Sequence edits to a 91-residue minibinder against an archaeal DUF2203 family protein

The target is a DUF2203 family protein from Archaea, and the sequence used may be one domain of it: MSSEEGRILSTSFGSSNQGENHLFTPQEATRMLPDVREKMKALIEKKKLLDAQKDEVERYNLIGLRTDGSIEKAKRLDFLAEDMMKTIRELEDLGLTVRDIDFGLVDFPAERYGEKVFLCWRYGEEEVGYWHRPEEGFGGRRALKNQLVSPYLVS
The starting binder is a 91-residue minibinder: MDEFEILVIASLHSILVYKLSKIRNRNVRYKLLYFLLKGGEEEEDDDDEEAAEIKRLIRELLKIAKKNGIPKEFIKMRLIIILFDIPPDSQ

Here is the predicted structure of the unmutated complex.
Amino acid sequence: MSSEEGRILSTSFGSSNQGENHLFTPQEATRMLPDVREKMKALIEKKKLLDAQKDEVERYNLIGLRTDGSIEKAKRLDFLAEDMMKTIRELEDLGLTVRDIDFGLVDFPAERYGEKVFLCWRYGEEEVGYWHRPEEGFGGRRALKNQLVSPYLVS
Amino acid sequence: MDEFEILVIASLHSILVYKLSKIRNRNVRYKLLYFLLKGGEEEEDDDDEEAAEIKRLIRELLKIAKKNGIPKEFIKMRLIIILFDIPPDSQ
């Protein structure tokens, strides 16, 4: 009940996997993983490229030391950043949240006993098998199988 | 070349890196990313006080950097990288 009240600003109650107001079951979230995994893989790889340029840029950053290669590399980084933002937007348009790119962490909004929670998935995990309260994050996540009653039992 | 202004650039950049690393709100981080990707020079009024202060500092930094021949791409790139790192306590 209270988790639904946190979504009142959007009057859309979608039964699809799209939209920020959609609440996921673990089953729905796991079915989305082929697409989510592909997008997260691309995002993680692009972040590594971004980070790899950081050290070189820091060596040239303050005195106006310019070479044609350095300027071209900086422009390439702008394009890379725009592409990363597009991928993040695509993931969030599916109704989920990218929490940490390097760690590969994704949260799916869900409901447990009438309260807003997140289903928690990390890139490399074969299924969506964890949940946490909004304030707890990855460090406080709990396995779905340790419950007498499934977190997605909301029907 | 102005050595004093170069030191000011380095100091402002360090302050911005620190401030950006402390932003918890993802919407504020995305606003700042879009601001930087559009050039970091636009004078848009802000709904968010934290974002507005940081945009002002970014504009000031880019202005002094330009005056001293430092391409804005170098400044923006480092700030963009920090904004893509989510703070540890949001995990």

The binder sits against target helices that offer both greasy and charged side chains. Leu50, Val57, Ile71, Ala74, Leu77, Ala81, Met84, Met85 and Ile88 form the greasy part, while Lys47, Asp51, Lys54, Glu58, Asp78, Glu82, Arg89 and Glu92 carry charge. Target loops add Tyr60, Leu62, Ile63, Arg66, Ile101 and Asp102. The binder meets this surface mainly through helix 2 (Arg26, Tyr30, Leu33, Tyr34, Leu37) and helix 4 (Phe74, Lys76, Met77, Ile81, Phe84), with Ile70, Pro71 and Asp85 in flanking loops. The structures and the binding effects described here are all model predictions, and experiments could show something different.

Trial 1 combines Leu37Tyr/Phe84Ile/Asp85Glu/Gln91Arg. In the starting binder, Leu37 packs against the target's Ala81, Glu82 and Met85, and Phe84 covers Lys47, Leu50, Ala81, Met84 and Met85. Asp85 forms a salt bridge with Lys47 but lies close to the acidic Asp51 and Asp102; Gln91 makes only marginal loop contacts. Swap in all four, and the binder is predicted to end up much weaker, so the starting design remains the running best. The model settles on no reliable placement for the new side chains. One possible factor is that isoleucine lacks the aromatic ring that covers so much of the target at 84.

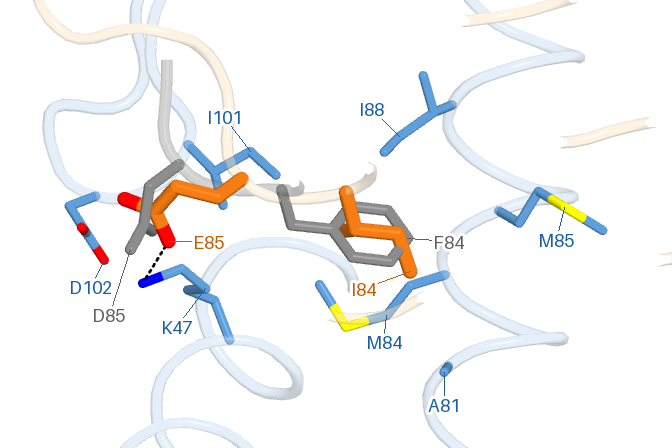
Phe84Ile and Asp85Glu near target residues Lys47, Ala81, Met84 and Asp102, with old side chains gray, new ones orange and the target's residues blue. The close-ups each come from a single predicted structure, whose polar contacts are dashed; the discussion ignores those that don't recur across predictions.

Trial 2 pairs Phe74Arg/Ile80Ala on helix 4. Phe74 lies against the target's Arg66, Ser70, Ile71 and Ala74, while Ile80 only grazes Asp78 and Ala81. Once both swaps are in the sequence, affinity is predicted to be much lower, and the running best is kept. No dependable contacts can be read for either new residue. Arginine plausibly suits position 74 poorly because it brings positive charge toward the target's Arg66.

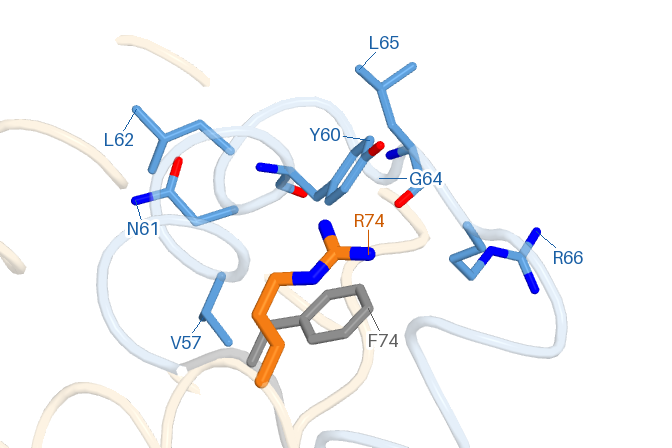
Phe74Arg, laid onto the earlier design's pose, near target residues Leu62, Leu65 and Arg66.

Trial 3 joins Ile80Phe/Phe84Leu, moving the aromatic ring from one helix 4 position to another. Ile80 starts with slight contact to the target's Asp78 and Ala81, and Phe84 with its broad contact from Lys47 to Met85. On the matter of this pair, predicted binding suffers, and the running best does not change. Phe80 now packs on the target's Ala81 and Met85, but Leu84 keeps only Lys47. Elsewhere, the binder's Pro71 gains Ile71, while Arg26 loses Thr97 and its close approach to the like-charged Arg99. The smaller leucine probably covers too little at 84 for Phe80 to make up the difference.

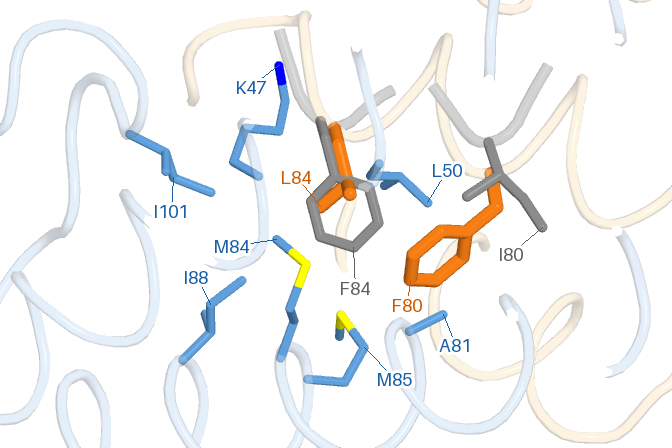
Ile80Phe and Phe84Leu near target residues Lys47, Leu50, Ala81 and Met85.

Trial 4 brings together Ile6Met/Leu33Glu/Lys76Thr. Ile6, on helix 1, has a faint contact with the target's Ile63. Leu33 packs on Met85 from helix 2, and Lys76 forms a salt bridge with Asp78 from helix 4. The variant's predicted binding underperforms the running best by a wide margin, and none of the swaps is carried forward. Their new contacts cannot be read with confidence. A likely contributor is the negative charge that glutamate places against greasy Met85, though threonine also removes the charge that paired with Asp78.

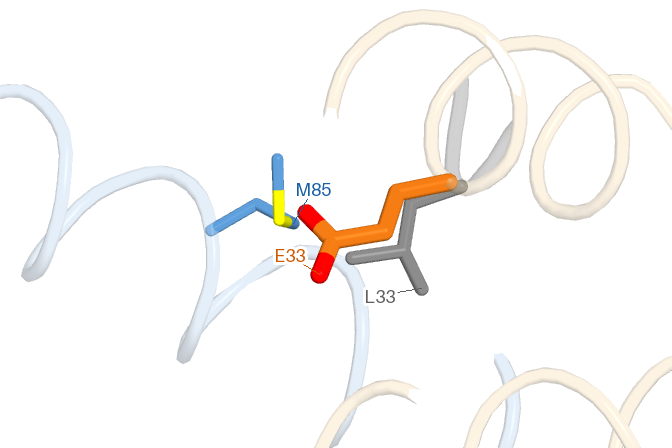
Leu33Glu, laid onto the earlier design's pose, beside the target's Met85.

Trial 5 tests Tyr34Trp/Leu37Tyr/Met77Phe. Tyr34 touches the target's Met85, Leu37 packs on Ala81, Glu82 and Met85, and Met77 sits among Val57, Ala74 and Leu77. Were the binder to take on these three, the predicted result would be a large loss of binding, and the running best stands. The new side chains have no trustworthy placement, so the contacts do not explain the drop. Added bulk is one possible cause, but the trial cannot say at which position.

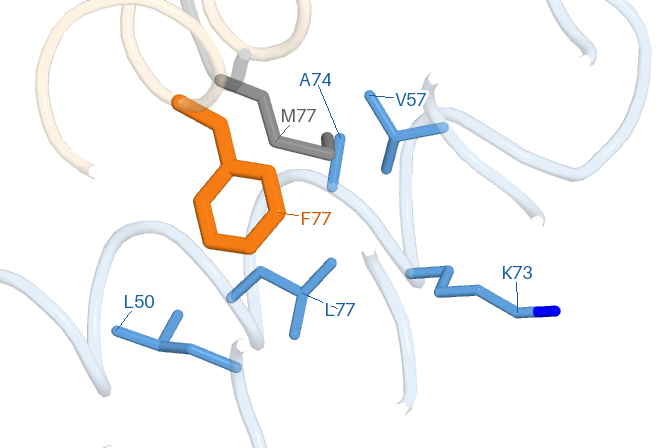
Met77Phe near target residues Leu50, Val57, Ala74 and Leu77.

Trial 6 combines Ile80Tyr/Phe84Leu/Asp85Asn. Ile80 still has only its light touch on the target's Asp78 and Ala81, Phe84 its wide greasy contact, and Asp85 its salt bridge with Lys47 beside Asp51 and Asp102. The variant is predicted to bind the target worse, and the running best is retained. No new contact is clear enough to interpret. Trimming Phe84 to leucine may again cost greasy cover, but the separate effects of Tyr80 and Asn85 are hidden.

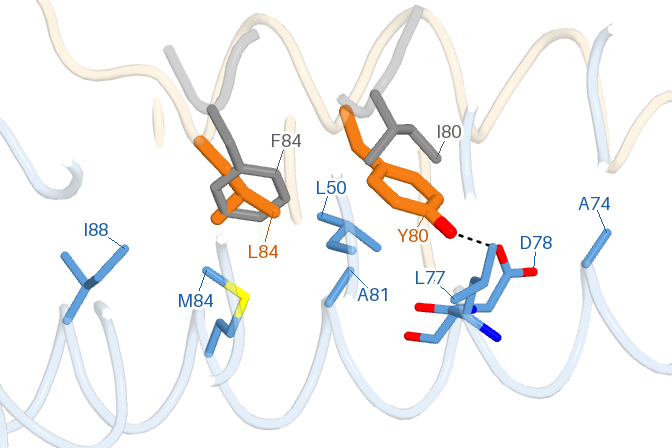
Ile80Tyr and Phe84Leu near target residues Leu50, Leu77, Asp78 and Ala81.

Trial 7 makes Ile70Ala/Phe74Ser/Phe84Tyr. Ile70 packs on the target's Leu62, Phe74 on Arg66, Ser70, Ile71 and Ala74, and Phe84 on its usual patch from Lys47 to Met85. Swap in this trio, and the binder is predicted to end up far weaker, leaving the running best as it was. The model offers no firm contacts for the replacements. Small, polar serine probably gives up greasy contact at 74; tyrosine keeps a ring at 84 but adds a polar hydroxyl.

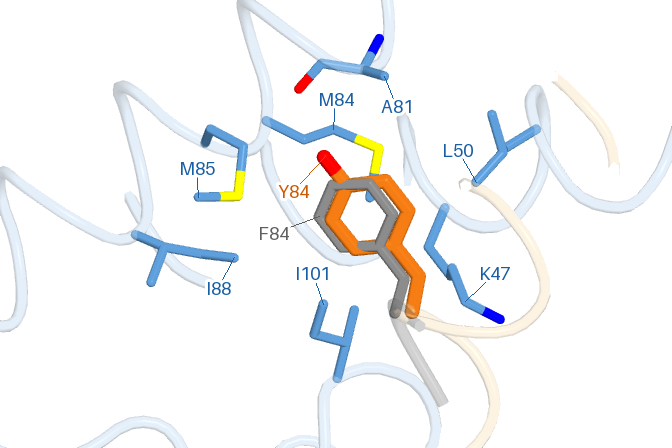
Phe84Tyr, laid onto the earlier design's pose, near target residues Lys47, Leu50, Ala81 and Met84.

Trial 8 pairs Phe74Trp/Ile81Leu. Phe74 has the contacts just described, and Ile81 packs on the target's Leu50, Lys54 and Leu77. Once these swaps are in the sequence, affinity is predicted to be about unchanged, so the running best is not replaced. Trp74 packs on Leu65 and Ile71 and hydrogen-bonds to Ser70. Leu81 keeps all the old contacts and adds Val57, and the binder's Pro71 gains Ile71. Both positions stay large and mostly greasy, which may be why little changes.

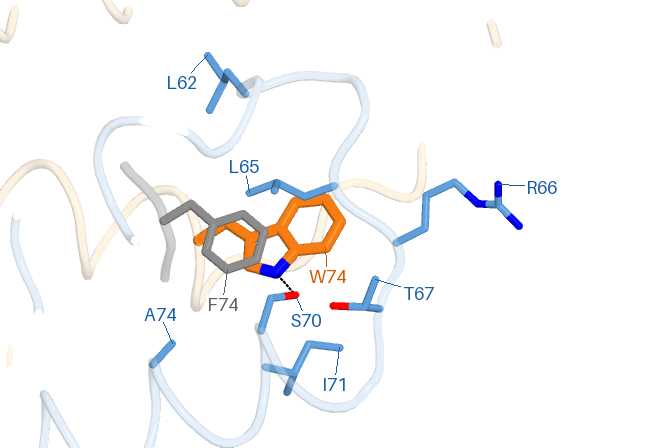
Phe74Trp near target residues Leu65, Arg66, Ser70 and Ile71.

Trial 9 sets Tyr34Met/Met77Lys. Tyr34 packs on the target's Met85, and Met77 on Val57, Ala74 and Leu77. On the matter of this pair, binding is predicted to suffer heavily, and the running best goes on unchanged. Neither new residue has a reliable pose. Lysine probably fits badly at 77, where its charge would face a largely greasy pocket.

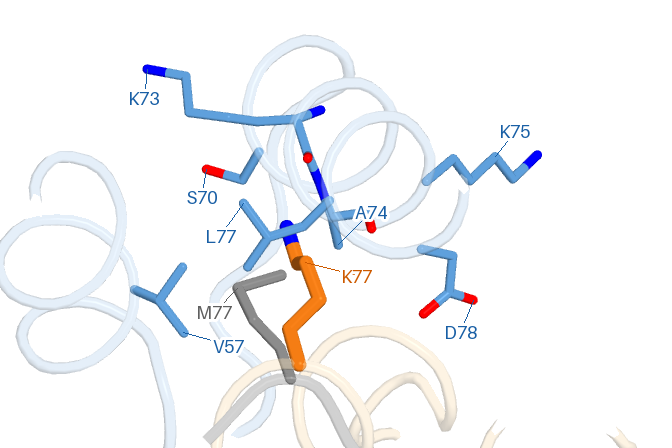
Met77Lys, laid onto the earlier design's pose, near target residues Val57, Ala74, Leu77 and Asp78.

Trial 10 pairs Asp85Asn/Ser90Asn, both in loops. Asp85 bridges to the target's Lys47 but crowds the like-charged Asp51 and Asp102; Ser90 has no steady contact. The variant's predicted binding outperforms the running best, and both swaps are carried forward. Asn85 hydrogen-bonds to Lys47 and Asp51, while Asn90 still touches nothing steadily. Phe84 also gains Ile101, and Pro88 gains Asp100. Removing a negative charge near two target acids is a plausible reason, although the two swaps are not tested apart.

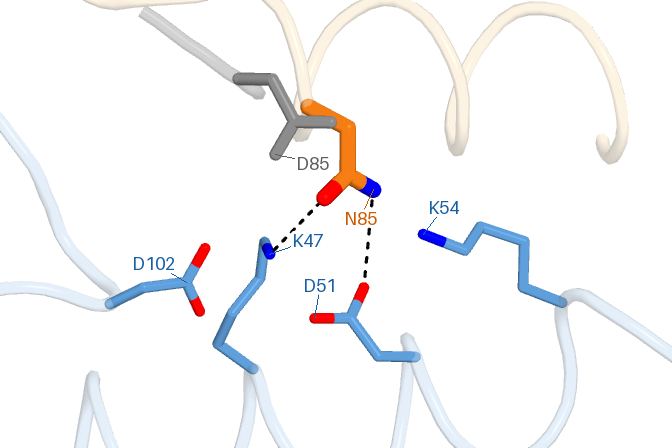
Asp85Asn near target residues Lys47, Asp51, Lys54 and Asp102.

Trial 11 adds Ala10Lys/Phe74Val/Met77Ala to the new running best. Ala10, on helix 1, has no steady contact. Phe74 now packs on the target's Ser70 and Ile71, and Met77 on Val57, Ala74 and Leu77. Were the binder to take on these swaps, the predicted result would be an improvement in binding, and all three are kept. Lys10 packs on Ile63, Val74 on Leu65 and Ile71, and Ala77 on Ala74 alone, while Ile80 gains Leu77. Smaller greasy residues at 74 and 77 may let the helix settle more comfortably, but the credit cannot be divided.

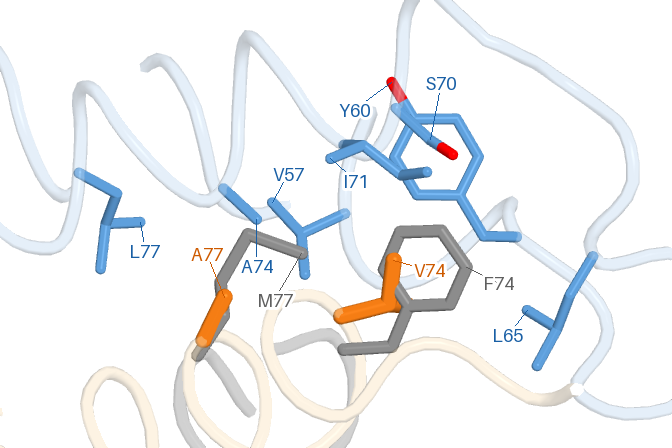
Phe74Val and Met77Ala near target residues Val57, Leu65, Ile71 and Ala74.

Trial 12 tries Tyr34Phe/Ala77Leu/Ile80Lys. In the running best, Tyr34 packs on the target's Met85, Ala77 on Ala74, and Ile80 on Leu77. The variant is predicted to bind the target much worse, and the running best remains. Phe34 reaches Met85 and Arg89, Leu77 regains Val57, Ala74 and Leu77, and Lys80 forms salt bridges with Asp78 and Glu82. In exchange, Tyr30 loses Met85, Leu37 loses Ala81, and Lys76 loses its salt bridge with Asp78. The new charge pairs apparently do not repay those losses.

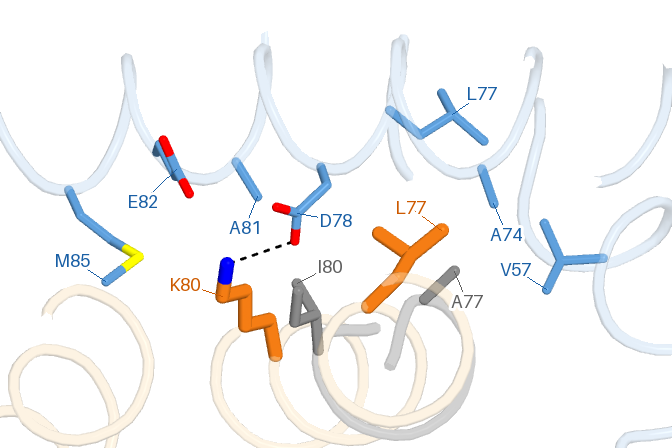
Ala77Leu and Ile80Lys near target residues Val57, Leu77, Asp78 and Glu82.

Trial 13 combines Pro71Gln/Lys76Tyr/Arg78Leu/Ile80Arg. Pro71 packs on the target's Ile71, Lys76 pairs with Asp78, Arg78 hydrogen-bonds to the backbone of Tyr60, and Ile80 packs on Leu77. Swap in all four, and the binder is predicted to end up much weaker, so none is carried forward. Their new contacts are not resolved with any confidence. Part of the cost may be lost positive charge, since neither Tyr76 nor Leu78 can pair with the target's acids as the old residues could.

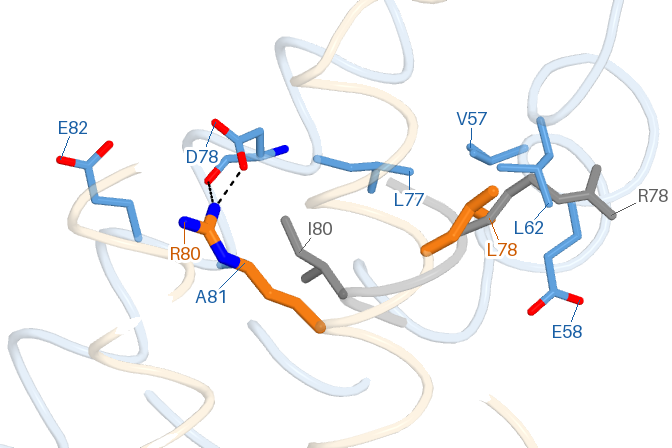
Arg78Leu and Ile80Arg near target residues Val57, Glu58, Leu77 and Asp78.

Trial 14 brings in Ile6Leu/Tyr34Asp/Ile70Val/Lys76Arg. Ile6 packs on the target's Ile63, Tyr34 on Met85, and Ile70 lightly on Leu62, while Lys76 holds its salt bridge with Asp78. Once these four are in the sequence, affinity is predicted to be higher, and the variant becomes the running best. Asp34 forms a salt bridge with Arg89. Leu6, Val70 and Arg76 preserve the contacts of the residues they replace, though the binder's Glu73 now sits near like-charged Asp78. The new charge pair at 34 is the clearest candidate for the gain, but it is not isolated.

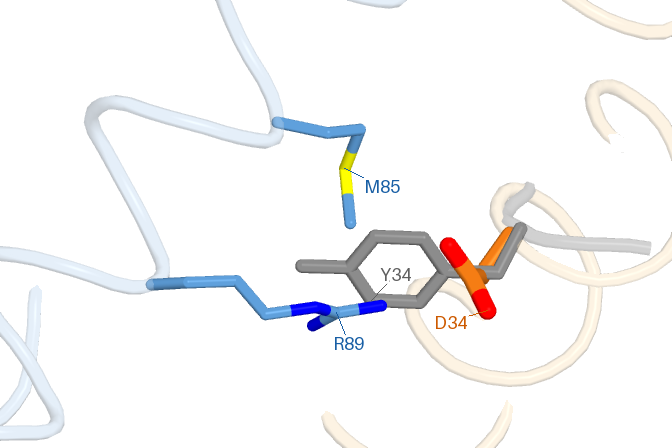
Tyr34Asp near target residues Met85 and Arg89.

Trial 15 tests Leu7Lys/Pro71Ala/Arg78Lys. Leu7 has no steady contact, Pro71 packs on the target's Ile71, and Arg78 packs on Glu58. On the matter of these swaps, predicted binding is essentially unaffected, and the running best stays in place. Lys7 still makes no steady contact, Ala71 keeps Ile71, and Lys78 packs on Glu58 and adds a salt bridge to it. Keeping a positive charge at 78 probably helps explain the small effect.

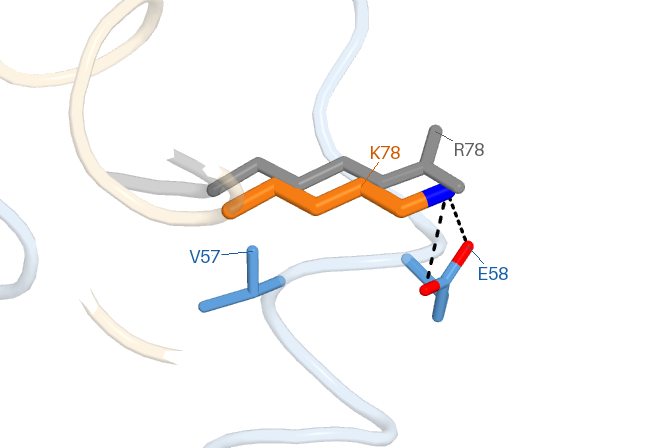
Arg78Lys near target residues Val57 and Glu58.

The overall best is therefore the variant from trial 14, predicted to bind far better than the starting design, with a confidently modelled interface: MDEFELLVIKSLHSILVYKLSKIRNRNVRYKLLDFLLKGGEEEEDDDDEEAAEIKRLIRELLKIAKKNGVPKEVIRARLIIILFNIPPDNQ

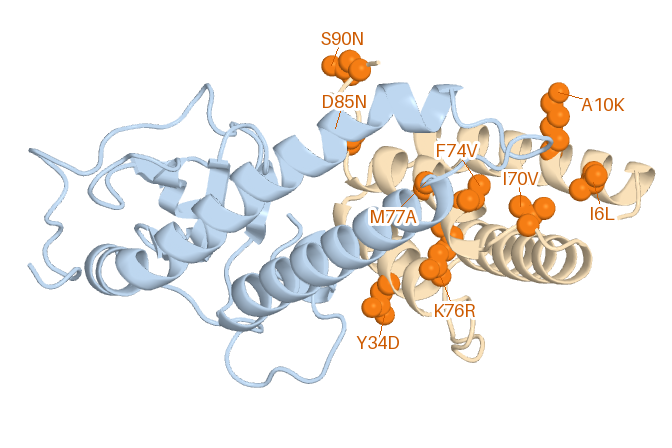
The whole final complex, with the target pale blue, the binder pale orange and the side chains that differ from the start shown as orange spheres.

Taken together, the predictions favor a greasy core edged with matched charge. On binder helix 4, Phe84 is the broadest anchor: isoleucine, leucine and tyrosine there appear only in weaker variants, always with other swaps. Position 81 wants a greasy side chain, and isoleucine and leucine both seem acceptable. Position 74 accepts tryptophan or valine, whereas arginine and serine occur only in losing sets. At 77, alanine is favored, while phenylalanine, lysine and leucine accompany losses. Isoleucine at 80 outlasts every replacement tried, including lysine with its new salt bridges.

On helix 2, Leu33 and Leu37 are best left greasy, as far as the combined swaps can show. Position 34 favors aspartate, which can pair with the target's Arg89. Positive charge suits 76, opposite Asp78, and 78, near Glu58. In the loop at 85, neutral asparagine looks preferable to an acid beside the target's Asp51 and Asp102, although it also appears in one losing set. The predictions advise against placing charge in the greasy core, trimming Phe84, or bringing like charges together. Since most swaps are tested in groups, these are leanings rather than settled rules.